# Nanobody mutations against an Aliarcobacter butzleri protein

The target is the ArdC-like ssDNA-binding domain-containing protein of Aliarcobacter butzleri.

Target sequence: MANVVELYLEAVEETVKGISVKGVNKPINGESSREYKGLNSLILFNAIAQNKFDSNKFYSQASLNSEESAYEIKSGEKGIMLFSSKLVETGEVRTKKNSTETYRVQERKLSYYYVFNENQIQLRKGNVA

Starting nanobody, numbered sequentially along the chain: QVQLVEYGGGSVQAGGYLRLSCVASGSSSRPDIMGWYRQAPGKERELVASIYNESYRRYADSVKGRFTISRDNAKNTVYLQMNSLKPEDTAVYYCAAFNFRDLDFPYWGQGTQVTVSS

Predicted starting complex, target first:
């Protein structure tokens, strides 16, 4: 199983090789309309350019796989890997410097997930186009 | 918000060694990853070495066994020990820092020149 930190650094390497984003609308989450930021935004700009997508809207695999989704992923389409992180407790407790106070140790855990461009999805069978 | 300052660049003969360091300052949060990239004239910037926390390290194939990355989180400093230097190692070396909190773009230093002559 690939280490998520390695996948993240590979994505950084791809973005530092000089990706043109001129003339491309900023990628957004198609459900929330929120803009992607940082490395994820660059990954999606690159995906739009490489695949010649005509939409800046992206949808998570989890949302598309939901029974409630009107849309499904077209056969043969591959997701675009994005990254997220959150603080998690390690279980370790430490004492603050020069104090009897303690704190729970946290570390930031990196995860990845897949999104699909609007051009990679279609209405589920039985839905009206 | 994070400023990176590189030290230790210079000129050496092939077979020599250099030790680079990079001090991160500014924000109160520590970078999750620090690393070194390099760019030779006419080439793309490439990863040389990176370190996550104090233990997970990654190296470019071309430097494995010759370069060692290390980190002092208390000082927000990353080091690159470069041994057995070759003319092919000549490049501008950039320090980089990465923060997973917001997945922001990497912070970059201004770079330090390393020149290895035959």
């Amino acid at each position: 199983m690939a280490n998520v930190v390695e996948l993240y650094l590979e994505a950084v390497e791809e973005t530092v090789k000089g990706i043109s984003v001129k003339g491309v609308n900023k990628p957004i989450n198609g459900e929330s309309s929120r803009e992607y930021k940082g490395l994820n935004s660059l990954i999606l700009f690159n995906a739009i350019a490489q695949n010649k997508f005509d939409s800046n809207k992206f949808y998570s695999q989890a949302s598309l796989n939901s029974e409630e989704s009107a849309y499904e992923i077209k056969s043969g389409e591959k997701g675009i890997m994005l990254f997220s992180s959150k603080l998690v407790e390690t279980g370790e407790v430490r004492t603050k410097k020069n104090s009897t106070e303690t704190y729970r140790v946290q570390e930031r855990k990196l995860s990845y997930y897949y999104v699909f461009n609007e051009n990679q999805i279609q209405l589920r069978k039985g839905n009206v186009a | 918000q994070v400023q990176l300052v590189e030290y230790g660049g210079g000129s050496v003969q092939a077979g020599g060694y250099l030790r680079l360091s990079c001090v991160a300052s500014g924000s109160s949060s520590r970078p999750d990853i620090m690393g070194w990239y390099r760019q030779a004239p006419g080439k793309e910037r490439e990863l040389v070495a990176s370190i996550y926390n104090e233990s997970y390290r990654r190296y470019a194939d071309s430097v494995k066994g010759r370069f060692t990355i290390s980190r002092d989180n208390a000082k927000n400093t990353v080091y690159l020990q470069m041994n057995s230097l070759k003319p092919e190692d000549t490049a501008v070396y950039y320090c980089a820092a990465f923060n997973f909190r917001d997945l922001d773009f990497p912070y970059w230093g201004q770079g330090t020149q390393v020149t290895v002559s035959s």

All structures and binding effects here are computed and would need confirming by experiment.

## S55D and F98H

Q: Binder S55 in CDR2 makes no lasting contact, while F98 in CDR3 rests against target Y8 and V12. Is S55D/F98H a predicted improvement or regression over the starting reference?

A: An improvement, and it becomes the reference. H98 keeps both contacts and adds a hydrogen bond to Y8. A polar ring plausibly suits this tyrosine, though D55, still without a partner, could also contribute.

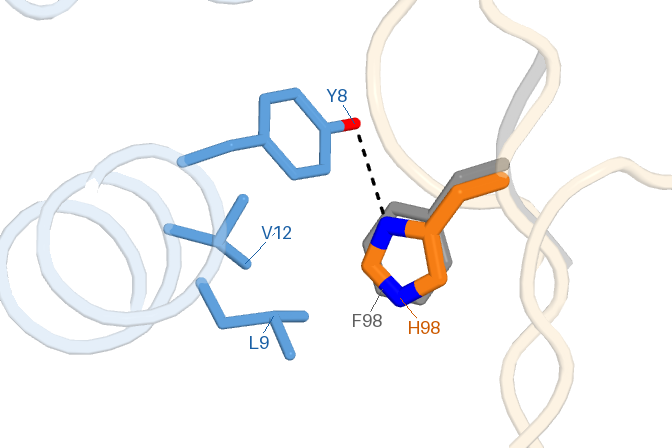
F98H beside target Y8, L9 and V12, with the old side chain gray, the new one orange and target residues blue. Throughout, dashed lines are the polar contacts of just the one model drawn; the description keeps to bonds found in a majority of the models.

## F100Q and F105G

Q: In CDR3, F100 lies against target Y8 and L110 and makes a backbone hydrogen bond to S85; F105 covers target G38 and L42. Is F100Q/F105G a gain or a loss for predicted binding?

A: Seemingly a large loss. The binder cannot be placed reliably, perhaps because two hydrophobic anchors vanish together.

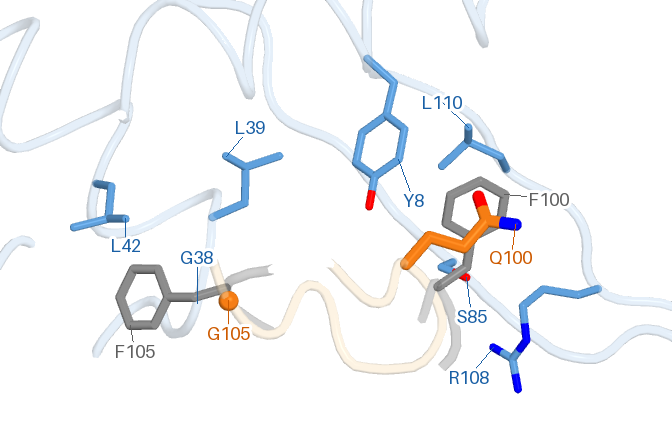
F100Q and F105G with target Y8, G38, L39, L42, S85, R108 and L110.

## F105W

Q: Following F105W, which enlarges the ring over target G38 and L42, how does predicted binding compare with the reference?

A: It is comparable, and F105 stays. W105 keeps L42 and trades G38 for L39, so extra bulk apparently fits but buys little.

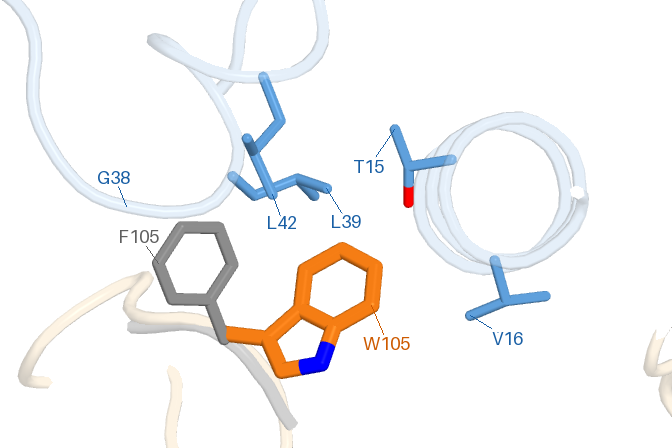
F105W with target T15, V16, G38, L39 and L42.

## F100S

Q: F100S puts a small polar residue where the ring meets target Y8 and L110. Is it a predicted improvement or regression?

A: A regression. S100 still touches Y8 but loses L110 and the S85 hydrogen bond, and binder H98 leaves target V12. The ring probably both fills this site and steadies the loop.

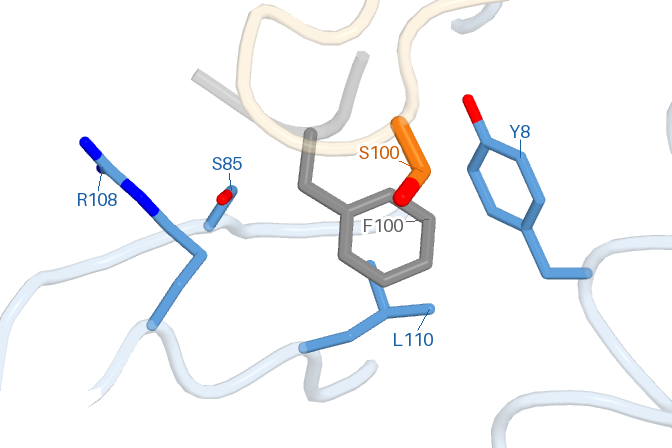
F100S with target Y8, S85, R108 and L110.

## S50G and F100A

Q: Binder S50 in CDR2 touches target L9, and F100 spans target Y8 and L110. Does S50G/F100A gain or lose predicted binding?

A: It appears to lose heavily, with no dependable binding arrangement. Alanine probably leaves the ring's space unfilled, though the glycine may also hurt.

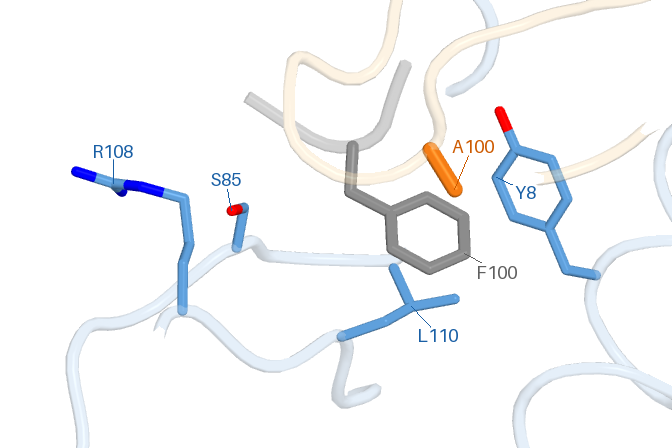
F100A with target Y8, S85, R108 and L110.

## I33Y and D104K

Q: I33 in CDR1 sits against target Y8 and L9, while D104 in CDR3 grazes target Y8, G38 and L39. How does predicted binding compare after I33Y/D104K?

A: It is about equal, so neither mutation is kept. Y33 contacts target L9, V12 and E13, hydrogen-bonding to E13, and K104 pairs backbones with L39. Binder Y37 and S50 also reach E13, and binder R45 reaches target K17. These added contacts bring no net benefit.

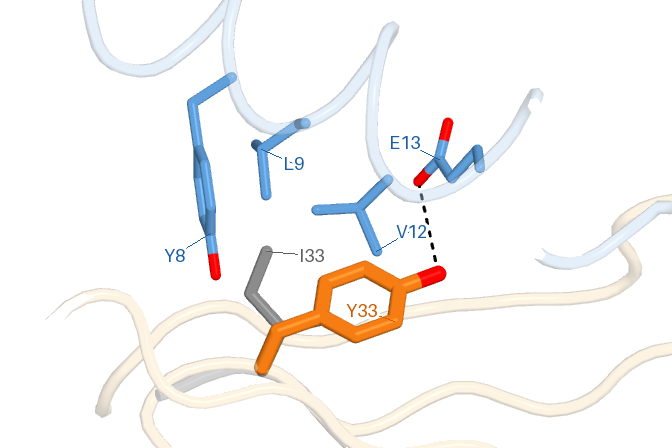
I33Y with target Y8, L9, V12 and E13, the old binder laid onto the new pose.

## I33M, R58W and L103T

Q: Binder I33 touches target Y8 and L9, and R58 in CDR2 touches L9. L103 in CDR3 meets target F83 and S84 and makes a backbone-to-backbone hydrogen bond with L39. Is I33M/R58W/L103T a predicted improvement or regression?

A: A regression. M33 adds target V5. T103 keeps the L39 bond and F83, and swaps S84 for a hydrogen bond to N40. Binder D32 and Y52 reach target R108, and binder L47 meets L9, but W58 finds no stable partner. Losing a positive charge near the acidic helix, or hydrophobic surface beside F83, may outweigh the additions.

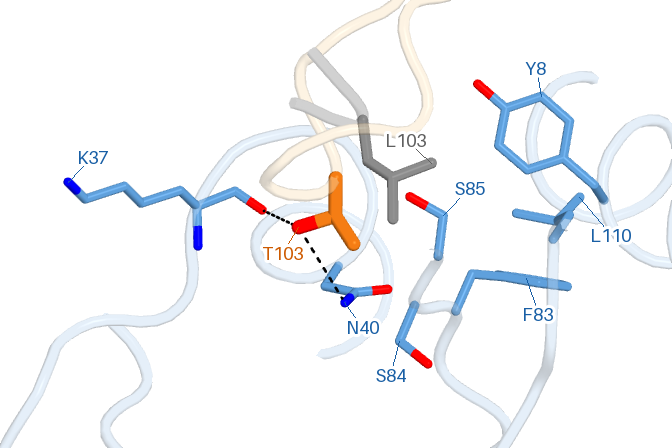
L103T with target Y8, K37, N40, F83, S84, S85 and L110.

## R101I, L103I and F105V

Q: In CDR3, R101 lies against the similarly charged target R108, L103 meets target L39, F83 and S84, and F105 covers G38 and L42. Is R101I/L103I/F105V a predicted gain or loss?

A: Seemingly a gain, and all three enter the reference. I101 touches R108 without the repulsion, I103 keeps the backbone bond while also nestling against L39, and V105 retains both partners. Charge relief and a snugger fit are plausible causes, but no mutation is isolated.

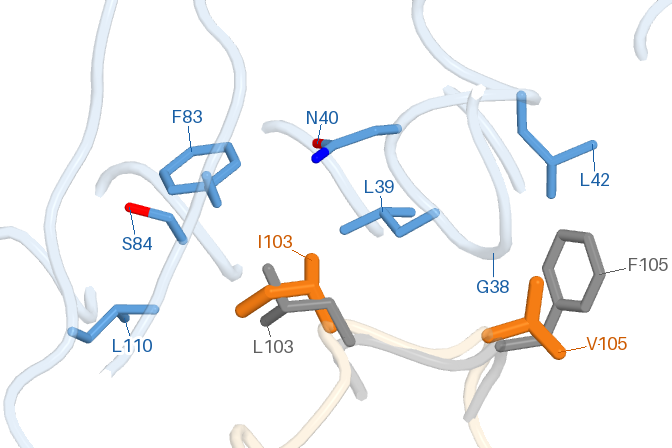
L103I and F105V with target G38, L39, N40, L42, F83, S84 and L110.

## F100N

Q: Binder F100 now contacts target Y8, R108 and L110, and bonds to S85. Following F100N, how does predicted binding compare?

A: It is far worse. N100 only brushes Y8. Binder H98 loses its hydrogen bond to Y8, and binder E44 and S50 leave target K17 and L9. Such distant losses suggest that F100 helps seat the whole nanobody.

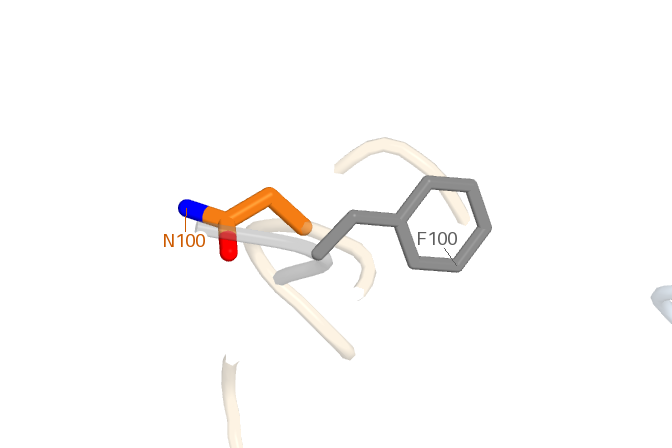
F100N, with the old binder laid onto the new pose and no target residue near enough to draw.

## H98I, F100N and I103L

Q: Binder H98 hydrogen-bonds to target Y8, F100 spans Y8, R108 and L110, and I103 meets L39, F83 and S84. Is H98I/F100N/I103L a predicted improvement or regression?

A: A large regression, with no trustworthy placement. F100N is very damaging alone, so this says little about the other mutations.

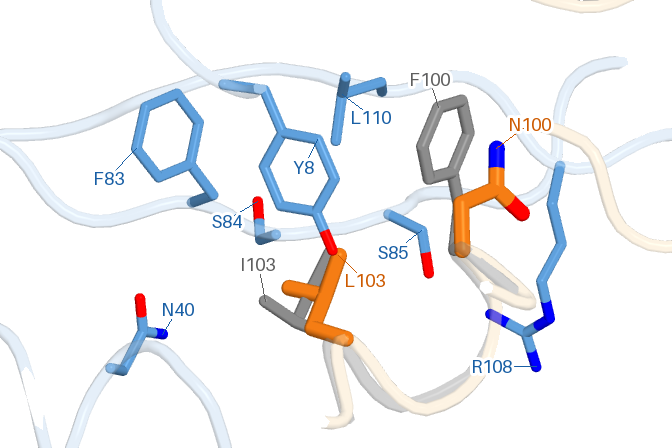
I103L and F100N with target Y8, N40, F83, S84, S85, R108 and L110.

## I33Y, Y56D and R58T

Q: Binder I33 touches target Y8 and L9. In CDR2, Y56 covers target V5 and E6, while R58 touches L9 and forms a salt bridge with E13. Does I33Y/Y56D/R58T gain or lose predicted binding?

A: It seems to lose a great deal, and the modelled complex is unreliable. Since I33Y is tolerated alongside D104K, suspicion falls on CDR2: aspartate would put negative charge near E6, and threonine cannot form the salt bridge.

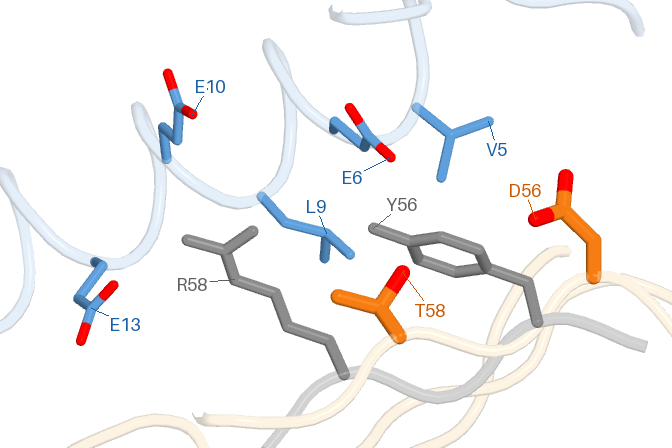
R58T and Y56D with target V5, E6, L9, E10 and E13.

## N99F

Q: Binder N99 in CDR3 has no consistent target contact. How does predicted binding compare following N99F?

A: It is better, and F99 joins the reference. The new ring has no consistent partner either, so contacts do not explain the gain. It might influence the loop's shape.

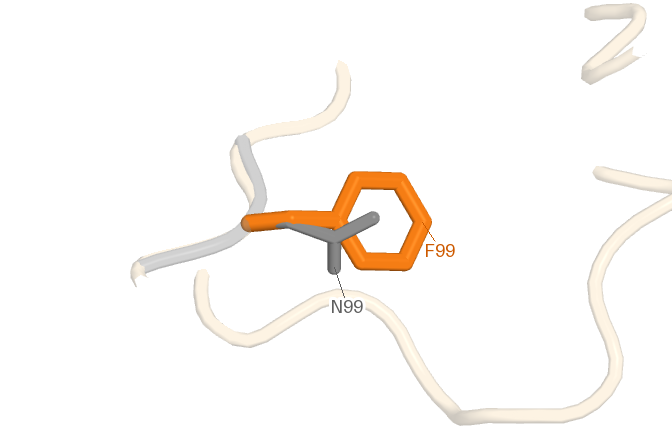
N99F, with no target residue near enough to draw.

## I103L and V105F

Q: Binder I103 meets target L39, F83 and S84, and V105 covers G38 and L42. Is I103L/V105F, which restores the starting residues, a predicted improvement or regression?

A: A regression. F105 keeps the same partners, but L103 gives up L39 and its backbone bond, touching Y8 and L110 as well as F83 and S84. Binder F100 loses Y8. The isoleucine and valine pair seems to hold this loop in better register.

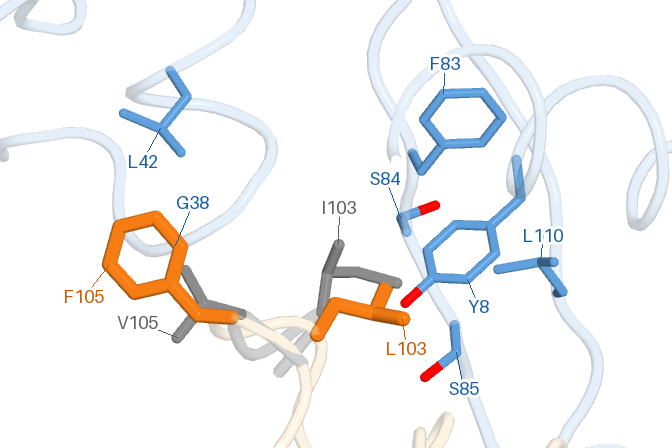
I103L and V105F with target Y8, G38, L42, F83, S84, S85 and L110.

## S50I, F100R and D102L

Q: Binder S50 touches target L9, F100 spans Y8, R108 and L110, and D102 in CDR3 has no regular partner. Is S50I/F100R/D102L a predicted gain or loss?

A: Apparently a large loss, and the binder shifts. I50 keeps L9, while R100 touches only the like-charged R108. L102 settles among target Y8, L39, F83, S84, S85 and L110, and binder D32 and Y52 bond to R108. However, binder I33, E44 and L47 lose target L9, K17 and E13. Leucine seems to take over part of the ring's site at the cost of the grip on the helix.

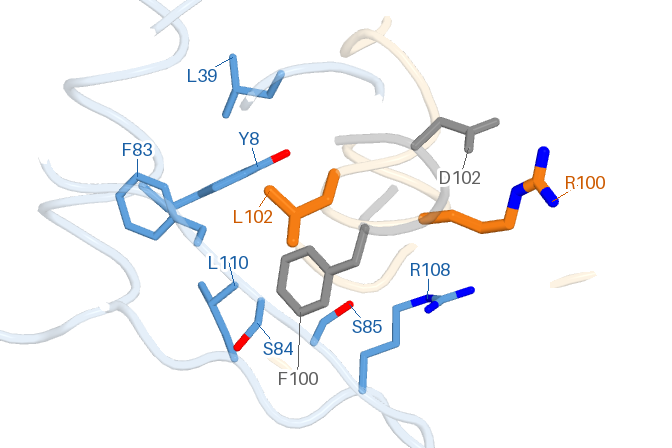
D102L and F100R with target Y8, L39, F83, S84, S85, R108 and L110, the old binder laid onto the new pose.

## I33T, F100V and V105R

Q: Binder I33 meets target Y8 and L9, F100 spans Y8, R108 and L110, and V105 covers G38 and L42. Following I33T/F100V/V105R, how does predicted binding compare?

A: It is much worse. T33 only skims its partners, V100 touches just S85, R105 makes no lasting contact, and binder I103 loses its bond to target L39. Weakening three hydrophobic contacts at once is the likely cause.

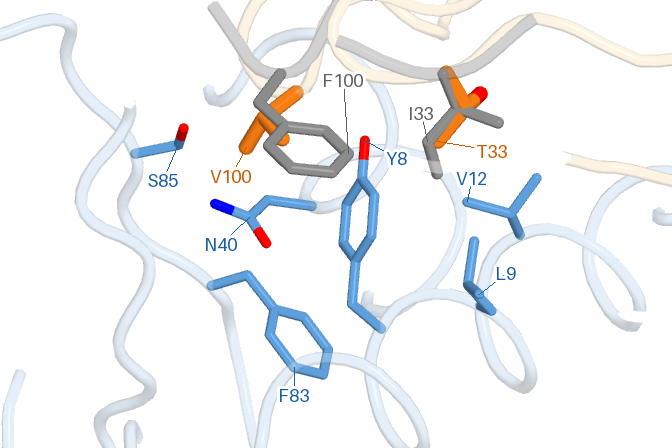
F100V and I33T with target Y8, L9, V12, N40, F83 and S85.

## F100L and D104N

Q: Binder F100 contacts target Y8, R108 and L110 and bonds to S85, while D104 grazes Y8 and L39. Is F100L/D104N a predicted improvement or regression?

A: A regression, so the reference stands. L100 preserves Y8, L110 and the S85 bond but misses R108, and N104 remains marginal. Leucine may lack the ring's reach, though the lost charge at 104 could also matter.

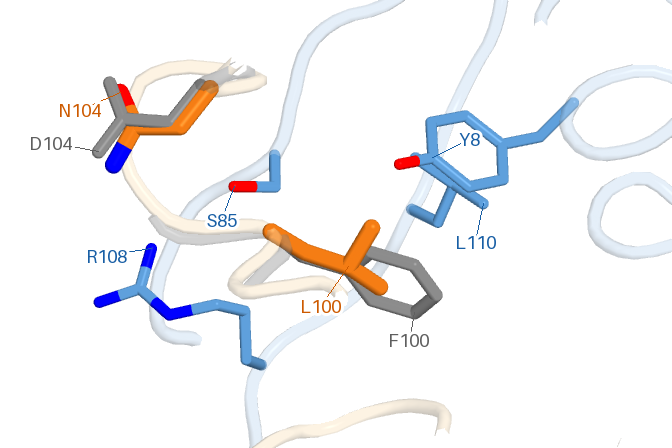
F100L and D104N with target Y8, S85, R108 and L110.

## What the target wants

The best design carries S55D, F98H, N99F, R101I, L103I and F105V. It is predicted to bind far better than the start, with moderate confidence in the modelled interface.

Final sequence: QVQLVEYGGGSVQAGGYLRLSCVASGSSSRPDIMGWYRQAPGKERELVASIYNEDYRRYADSVKGRFTISRDNAKNTVYLQMNSLKPEDTAVYYCAAHFFIDIDVPYWGQGTQVTVSS

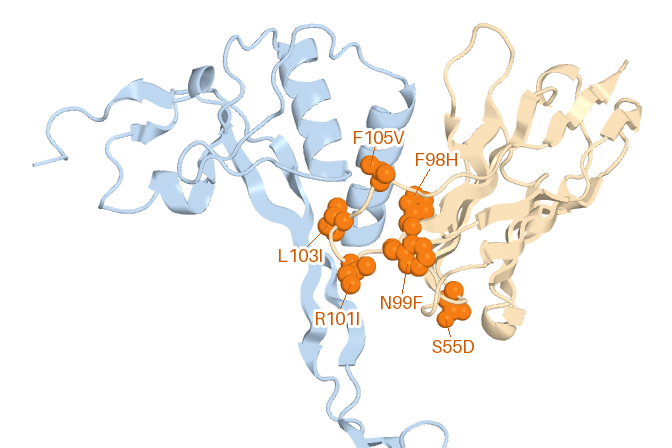
The final complex, with the target pale blue, the binder pale orange and side chains that differ from the start as orange spheres.

The predictions favor phenylalanine at binder position 100, among target Y8, R108 and L110; every mutant replacing it fares worse. Around it, they favor histidine at 98 for hydrogen bonding to Y8, an uncharged residue at 101 beside R108, and isoleucine and valine at 103 and 105 against L39, F83 and L42. These preferences come from combined mutations. Phenylalanine at 99 helps on its own, without an evident contact.

Along the target's first helix, the favored design keeps hydrophobic I33 against Y8 and L9, aromatic Y52 and Y56 over V5, and positive R58 opposite E10 and E13. Framework E44, L47 and W108 extend the contact to target K17, E13 and V16.

The predictions argue against small or polar residues at binder position 100 and, more tentatively, against positive charge near target R108, negative charge near E6, and losing the backbone bond to L39.